# Reading an antibody interface on a type 1 fimbrial protein

An arginine stands out from one strand of our target, a type 1 fimbrial protein from Dyella solisilvae. Its long side chain offers both a surface to lie against and a positive charge, and exposed loops lie nearby. What should an antibody Fv bring to such a site?

The target sequence is: MALDLPGVVRDSLVITSAAIVPRACTTPNVVVRLGKHMQSEFMGEGYTTAAVRFQIDLNNCPAGMTSIAYRIDAATTVLDATQSVVALDGSSSATGVGVQLLDGSGTTSFPLGRAVNFEGYDPHAGGSYSIPLKARYYQTGSSVGVGPANTSMTFTMIYE

The starting Fv is: VH: EVKLVESGPELKKPGETVKISCKASGFTYTIDITNWVKQAPGKGLKWMGWIYDGSSKLTYADDFKGRFAFSLETSASTAYLQINNLKNEDTATYFCARGGDEDDIMMYWGQGTTLTVSS VL: DIVMTQAPATLSVTPGDRVSLSCRASQSIYNKLYWYQQKSHESPRLLLKYAKTLESGIPSRFSGSGSGSDFTLTINSVEPEDVGMYYCQNDNNDLRTFGGGTKLEIK

Predicted structure:
């Protein structure tokens, strides 16, 4: 529906899991819908849309591992490493925006390309967990061009 | 239903310590920011800072760095505000506030805890 | 830090009046502006988010306008139950600031 309307910026962020281990957590892919945003909403470089809450599920993690860590990598050009803003994918036609990845508080950019320890893991019991995150559009240009605005990232589990 | 319930009124003397609790219930999204807001008698709202349940990250507004400490008891869905070395100017109602499912704004508010500090 | 300035400090009105409450930020906050109502002896209640979006359950006589640094809360036809304090609040990254408030009272 939103992509049928001229003058709107369309959304998607896709995160996929790529870990293959004999006994590992199950980590479903996540589709994050950043929402439909009219071109007139974008108030200048540095404007951000409302952050969208999502989570990566870590299902049925086994007991007995020393630690669990994870890494999120951009599949597109990193436009701002400090603020974790990535470019839209090649199928997108919107311009002047990127996608910003945030921690679950929504106040801090989430680092891309670096392993992060998952502090909630119980090595004695294992279990199922969630990693809360947020994402939003970030205006990178003085004006925004309309069209689809999608990107993707890779989620990698690291077991020890 | 969604609600925040704060601990009851406190009567204290200068130099003492108080710990105010804020228990969350009914939230679909259990990990979020809890804000603390001070309102002195007859005065406006003053944001004190927040604490985040997911990483225990926190921020204090400048006026509340020092004697004020936020903490969490995640297993009890409870946030705490501790005020050390109480002063008469700490006399106020203290609110906890939390966002809803889709954003970080202060949508849900506790009923307020009235603190009176007097000699 | 961003300073939020509300005006007027007090509004005395008659039921049915259309009133406007001003909120000005010391620098652009885009649309990151929230309005709260606080009745006597009650907790604050969120009225509007993102400057203009009416929160669920809030009467349609409330509306918001503005962007950047100048914002207005309008009550189209004041009712007696609207008596109370009105606060604007910005969200600037991890910091939040309330304005000084506007007291709305009935003559």
């Amino acid at each position: 529906m939103a992509l049928d309307l001229p003058g709107v910026v369309r959304d998607s962020l896709v995160i996929t899991s790529a870990a293959i281990v004999p006994r590992a957590c199950t980590t479903p892919n996540v589709v994050v819908r950043l929402g439909k945003h009219m071109q007139s909403e974008f108030m200048g470089e540095g404007y951000t849309t409302a952050a969208v809450r999502f989570q990566i599920d870590l299902n049925n993690c086994p007991a007995g591992m020393t630690s669990i860590a994870y890494r999120i990598d951009a599949a597109t050009t990193v436009l701002d490493a400090t603020q974790s803003v990535v470019a839209l994918d090649g199928s997108s036609s919107a311009t002047g925006v990127g996608v910003q990845l945030l921690d679950g508080s929504g106040t801090t950019s989430f680092p891309l390309g670096r392993a992060v320890n998952f502090e909630g893991y119980d090595p004695h019991a294992g279990g199922s967990y969630s990693i809360p995150l947020k994402a939003r559009y970030y205006q990178t240009g003085s004006s925004v061009g309309v069209g689809p605005a999608n990107t993707s990232m890779t989620f990698t589990m690291i077991y020890e | 239903e969604v609600k925040l319930v704060e601990s009851g009124p406190e009567l204290k003397k200068p130099g003492e310590t108080v710990k105010i609790s804020c228990k969350a219930s009914g939230f679909t999204y259990t990990i979020d920011i809890t804000n603390w807001v001070k309102q002195a008698p007859g005065k406006g709202l003053k944001w004190m800072g927040w604490i985040y349940d997911g990483s225990s990250k926190l921020t204090y507004a400048d006026d509340f760095k020092g004697r004020f400490a936020f903490s969490l008891e995640t297993s009890a869905s409870t946030a705490y505000l501790q005020i050390n070395n109480l002063k008469n100017e700490d006399t106020a109602t203290y609110f906890c506030a939390r966002g809803g499912d889709e954003d970080d704004i202060m949508m849900y508010w506790g009923q307020g805890t009235t603190l009176t500090v007097s000699s | 830090d961003i300073v939020m300035t509300q005006a007027p400090a007090t509004l005395s009105v008659t039921p049915g009046d259309r009133v406007s409450l001003s909120c000005r930020a010391s620098q652009s906050i885009y649309n990151k502006l929230y309005w709260y109502q606080q009745k006597s002896h009650e907790s604050p209640r969120l009225l509007l988010k993102y400057a203009k979006t009416l929160e669920s359950g809030i009467p349609s006589r409330f509306s918001g306008s503005g962007s950047g640094s100048d914002f207005t809360l309008t009550i189209n036809s004041v009712e007696p139950e609207d008596v109370g304090m009105y606060y604007c609040q910005n969200d600037n990254n991890d910091l939040r600031t309330f304005g000084g408030g506007t007291k709305l009272e009935i003559k």

HC and LC mark the heavy and light chains, each numbered sequentially rather than by an antibody scheme. Every structure and binding effect here is computed, and none is measured in a laboratory. Each mutant is built on the current lead and compared with it, beginning with the starting Fv.

## The light chain and the methionine loop

LC Y30 lies against target M43 and Y47 and hydrogen bonds to the backbone of target E45. Should LC Y30R be considered a predicted gain in binding? No, it is a large loss. The mutant has no reliable bound position, so we cannot read its contacts. Plausibly, this hydrophobic patch needs a ring, and a flexible, charged arginine is a poor substitute.

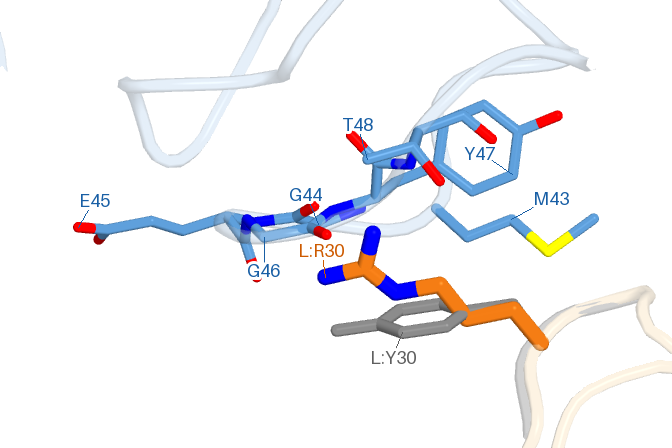
LC Y30R, laid onto the earlier design's pose near target M43, E45 and Y47, with the old side chain gray, the new one orange and the target blue. Each close-up shows one of several predicted models, with close polar atoms joined by dashes; the text goes by what most predictions agree on, which may be fewer bonds.

Next door, LC N31 rests on target M43. Does LC N31D strengthen or weaken the modelled complex? It strengthens it, and becomes the current lead. The aspartate keeps M43 and also reaches target Y47, with a hydrogen bond. A carboxylate is a good acceptor, which may outweigh both its closeness to the like charge of target E41 and a lost salt bridge between HC D104 and target K134.

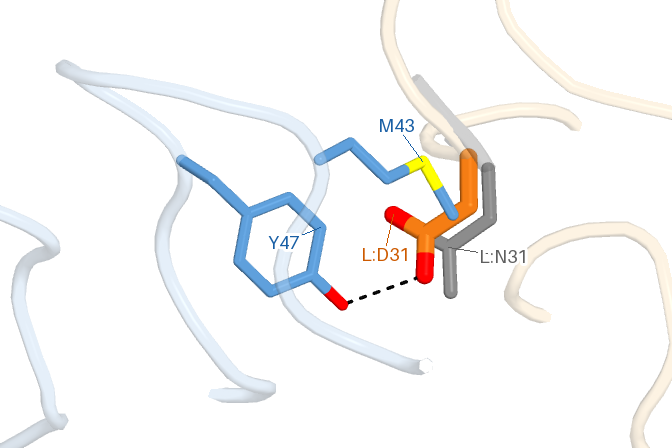
LC N31D with target M43 and Y47.

Now take HC I33H+K57Y with LC K32S+N93F. HC I33 touches target S105, and LC K32 bonds to the backbone of target T48. HC K57 only grazes target D103 and T108, as LC N93 does target T107. Would this mutant be expected to bind less well than the current lead? Yes, far less well. It finds no dependable pose, and we cannot say which replacement is responsible.

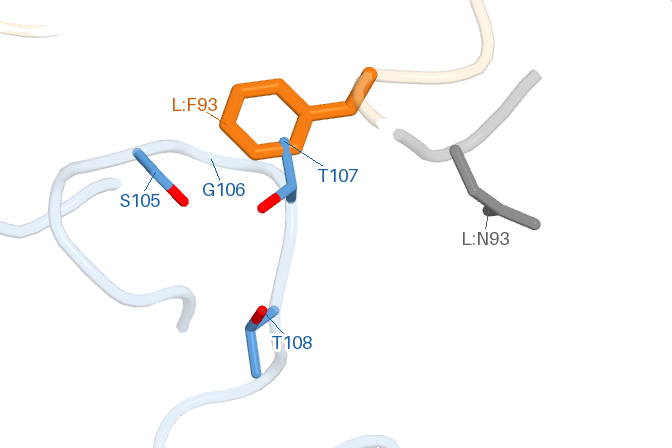
LC N93F, laid onto the earlier design's pose beside target S105 to T108.

## The heavy chain on the strands

HC Y29 lies along target R53, our arginine. What verdict would you predict for HC Y29N? Unfavourable: computed binding goes down. The asparagine still touches R53 and even adds a hydrogen bond. The likely lesson is that a small amide cannot replace the broad face that an aromatic ring offers to arginine.

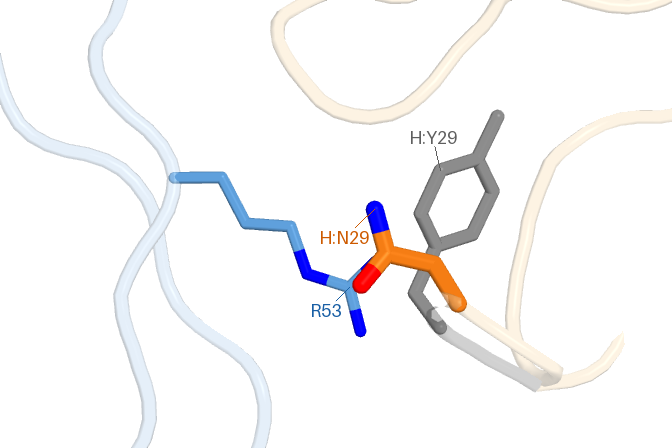
HC Y29N with target R53.

Consider HC I31W+I33L+Y52F with LC L33V. HC I31 touches target P132, and HC I33 touches target S105. HC Y52 covers target G104 and S105, bonding to the latter's backbone, while LC L33 has no lasting contact. Is this a gain-of-binding mutant in the model? Yes, and the whole set is carried forward.

HC W31 spreads over target Q55, S130 and P132. HC F52 gives up the hydrogen bond but adds P132, and HC L33 keeps S105. Elsewhere, HC K57 gains bonds to target S105 and T107, and HC W50 reaches S105. Broader coverage may explain the gain, though this mutant alone cannot assign the credit.

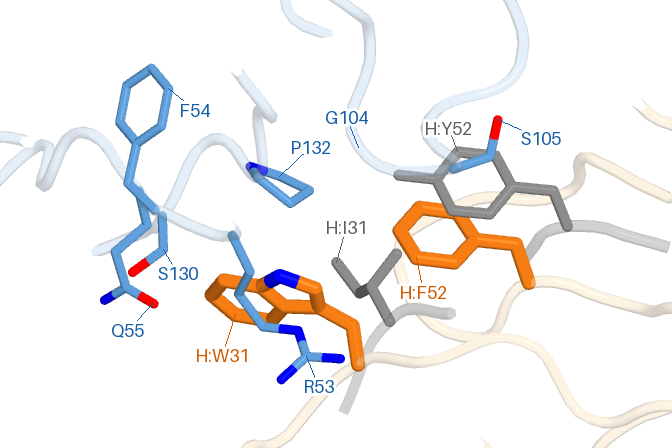
HC I31W+Y52F with target Q55, G104, S105, S130 and P132.

With HC W31 now spanning target Q55, S130 and P132, does HC W31E strengthen or weaken predicted binding? It weakens it. Glutamate keeps only P132, and HC K57 loses its bond to target S105. A narrow, charged side chain seems ill suited to covering this uncharged surface.

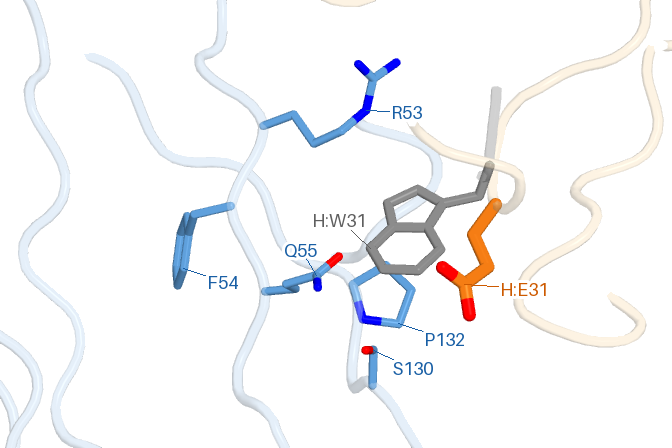
HC W31E with target Q55, S130 and P132.

Try HC W31F+K57R+G100R with LC Y50K. HC W31 covers that same patch, while HC K57 pairs with target D103 and bonds to target S105, T107 and T108. The backbone of HC G100 bonds to target R53, and LC Y50 rests on target A50. Should we expect weaker binding than the current lead's? Yes, the mutant fares worse.

HC F31 keeps S130 and P132 and gains a backbone bond to R53, but leaves Q55. HC R57 holds only D103 and T108, and HC R100 merely brushes R53. LC K50 trades A50 for a salt bridge with target E41, while LC D31 lets go of target Y47. The losses probably outweigh the new contacts, but no single replacement can be blamed.

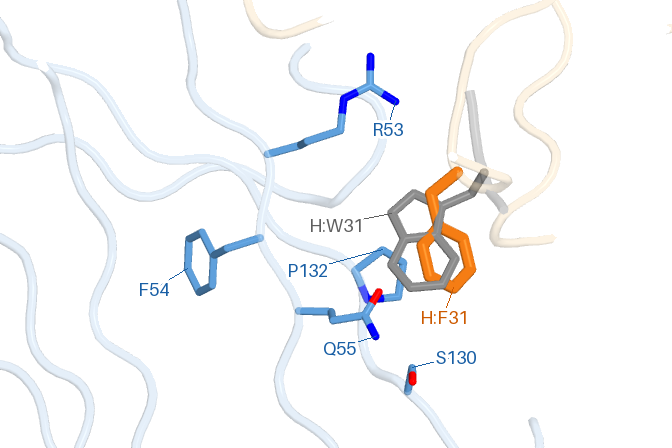
HC W31F with target R53, Q55, S130 and P132.

## Around the serine and threonine loop

In the current lead, HC D104 again forms a salt bridge with target K134. How would you call HC D104Q? Neutral: predicted binding is about flat, and we keep the aspartate. Glutamine only skims target S105, G106 and K134, and HC K57 loses its S105 bond. The salt bridge apparently contributes little, as is common for ion pairs exposed to water.

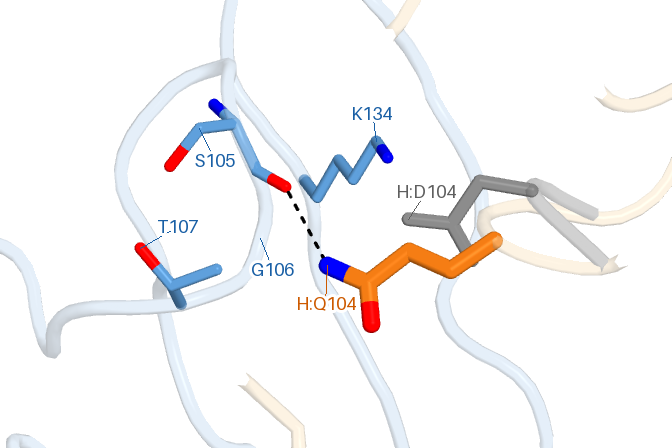
HC D104Q with target S105, G106, T107 and K134.

LC D94 sits against target T107. Does LC D94G count as a computed gain in binding? Yes, it does, and it joins the current lead. Glycine hardly reaches T107 and nothing new forms, so the contacts do not explain the result. Removing an unpaired charge or freeing the loop might help.

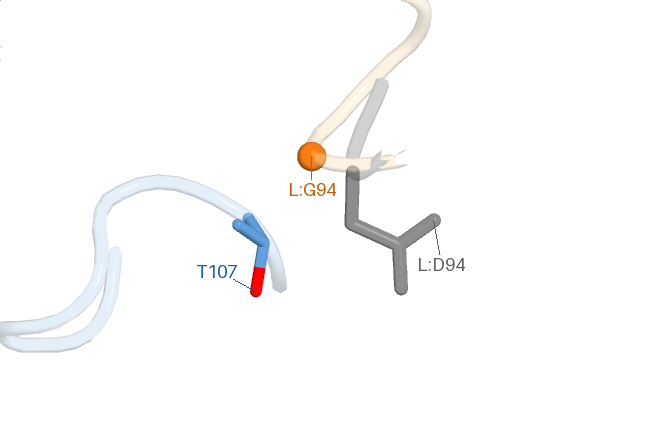
LC D94G with target T107.

HC K57 ties together target D103, S105, T107 and T108. Is the complex predicted to be stronger or weaker with HC K57H? Weaker. Histidine retains just a hydrogen bond to D103. It is shorter than lysine and mostly uncharged, which probably costs it both the salt bridge and the reach along the loop.

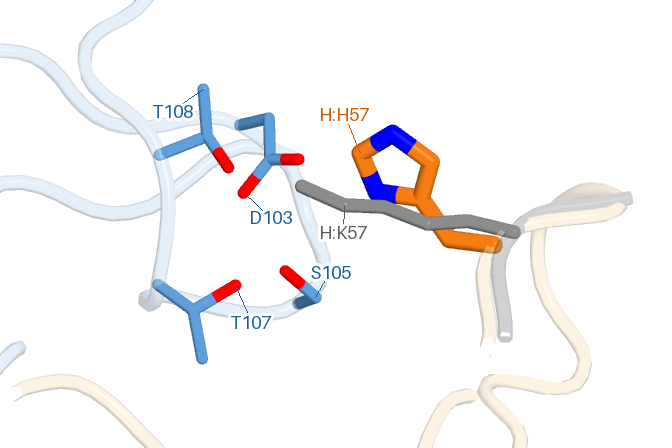
HC K57H with target D103, S105, T107 and T108.

HC F52 lies over target G104, S105 and P132. Would HC F52D bind less well than the current lead in the model? Yes, by a wide margin. Aspartate bonds to the S105 backbone but abandons G104 and P132. HC W31 shifts from target Q55 and S130 toward R53 and G104, and HC K57 loses its bond to target T107. Tyrosine and phenylalanine both serve here, which suggests that a ring matters more than a hydrogen bond.

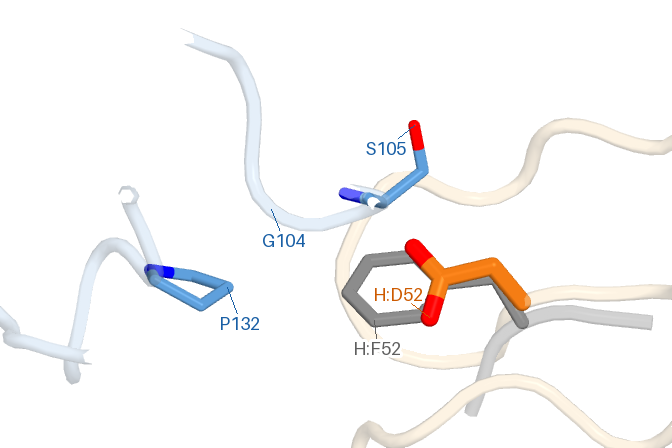
HC F52D with target G104, S105 and P132.

## The heavy chain between strand and loop

Return to HC W31, on target Q55, S130 and P132. What is your verdict on HC W31I, which restores the starting residue? Unfavourable: expected binding falls. Isoleucine reaches only P132, just as glutamate did. Since a hydrophobic and a charged replacement both lose, tryptophan's breadth seems to be what counts. This also supports giving it some credit for the earlier combined gain.

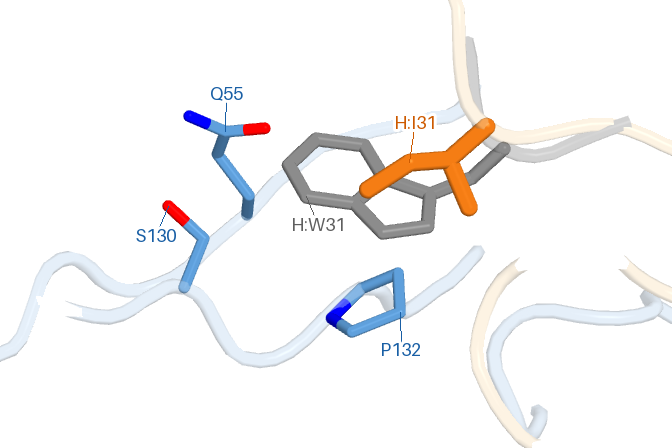
HC W31I with target Q55, S130 and P132.

HC G99 makes no persistent contact with the target. Should HC G99P be considered a modelled gain in binding? Yes, and it becomes the current lead. Proline itself only brushes target R53. HC W31, however, now lies against target R53 and F54 and hydrogen bonds to Q55, giving up its packing with Q55 and S130. HC D104 loses a salt bridge it had been making with R53. Proline restricts the backbone, so it may steady CDR-H3 and help its neighbours settle.

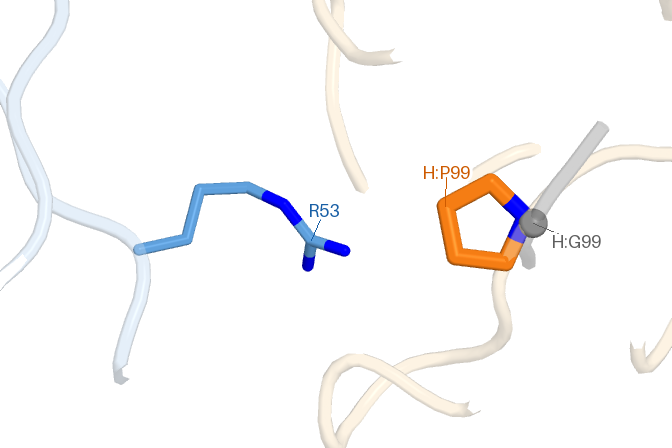
HC G99P with target R53.

HC W50 leans on target S105 and T107. Does HC W50G strengthen or weaken the computed complex? It weakens it. Glycine makes no lasting contact, and HC L33 also loses S105. The tryptophan probably both covers the loop and props up its neighbour.

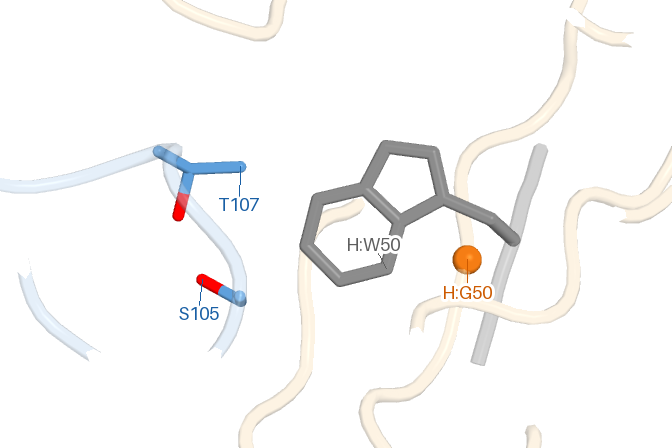
HC W50G with target S105 and T107.

## The whole interface

The best design carries HC I31W+I33L+Y52F+G99P and LC N31D+L33V+D94G. It is predicted to bind far better than the starting Fv, with a confidently modelled interface.

Its sequence is: VH: EVKLVESGPELKKPGETVKISCKASGFTYTWDLTNWVKQAPGKGLKWMGWIFDGSSKLTYADDFKGRFAFSLETSASTAYLQINNLKNEDTATYFCARPGDEDDIMMYWGQGTTLTVSS VL: DIVMTQAPATLSVTPGDRVSLSCRASQSIYDKVYWYQQKSHESPRLLLKYAKTLESGIPSRFSGSGSGSDFTLTINSVEPEDVGMYYCQNDNNGLRTFGGGTKLEIK

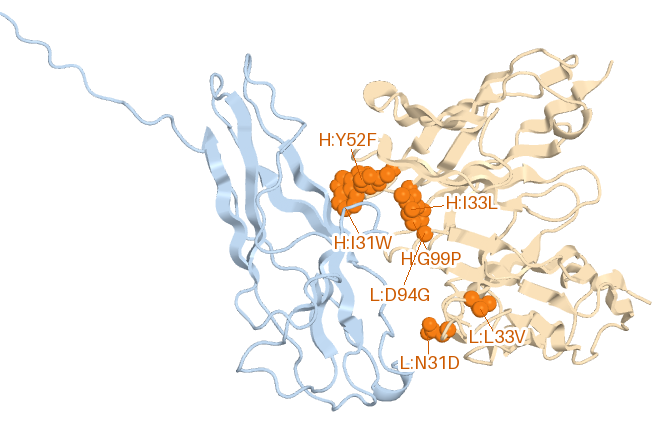
The final complex, with the target pale blue, the binder pale orange and side chains that differ from the start as orange spheres.

So what does this target want? On the strands, the predictions favour broad aromatics: HC Y29 against target R53, and HC W31 across target R53, F54 and P132. The arginine is also held by the charge of HC D32 and the backbones of HC G100 and D101, with proline preferred to glycine at HC 99.

On the target's D103 to T108 loop, they favour rings at HC 50 and 52 and a long, positive lysine at HC 57. Glycine does better than aspartate at LC 94. At target M43 and Y47, they favour tyrosine at LC 30 and aspartate at LC 31.

Above all, the predictions argue against trading these rings for small or charged side chains, even when a new hydrogen bond comes with the trade.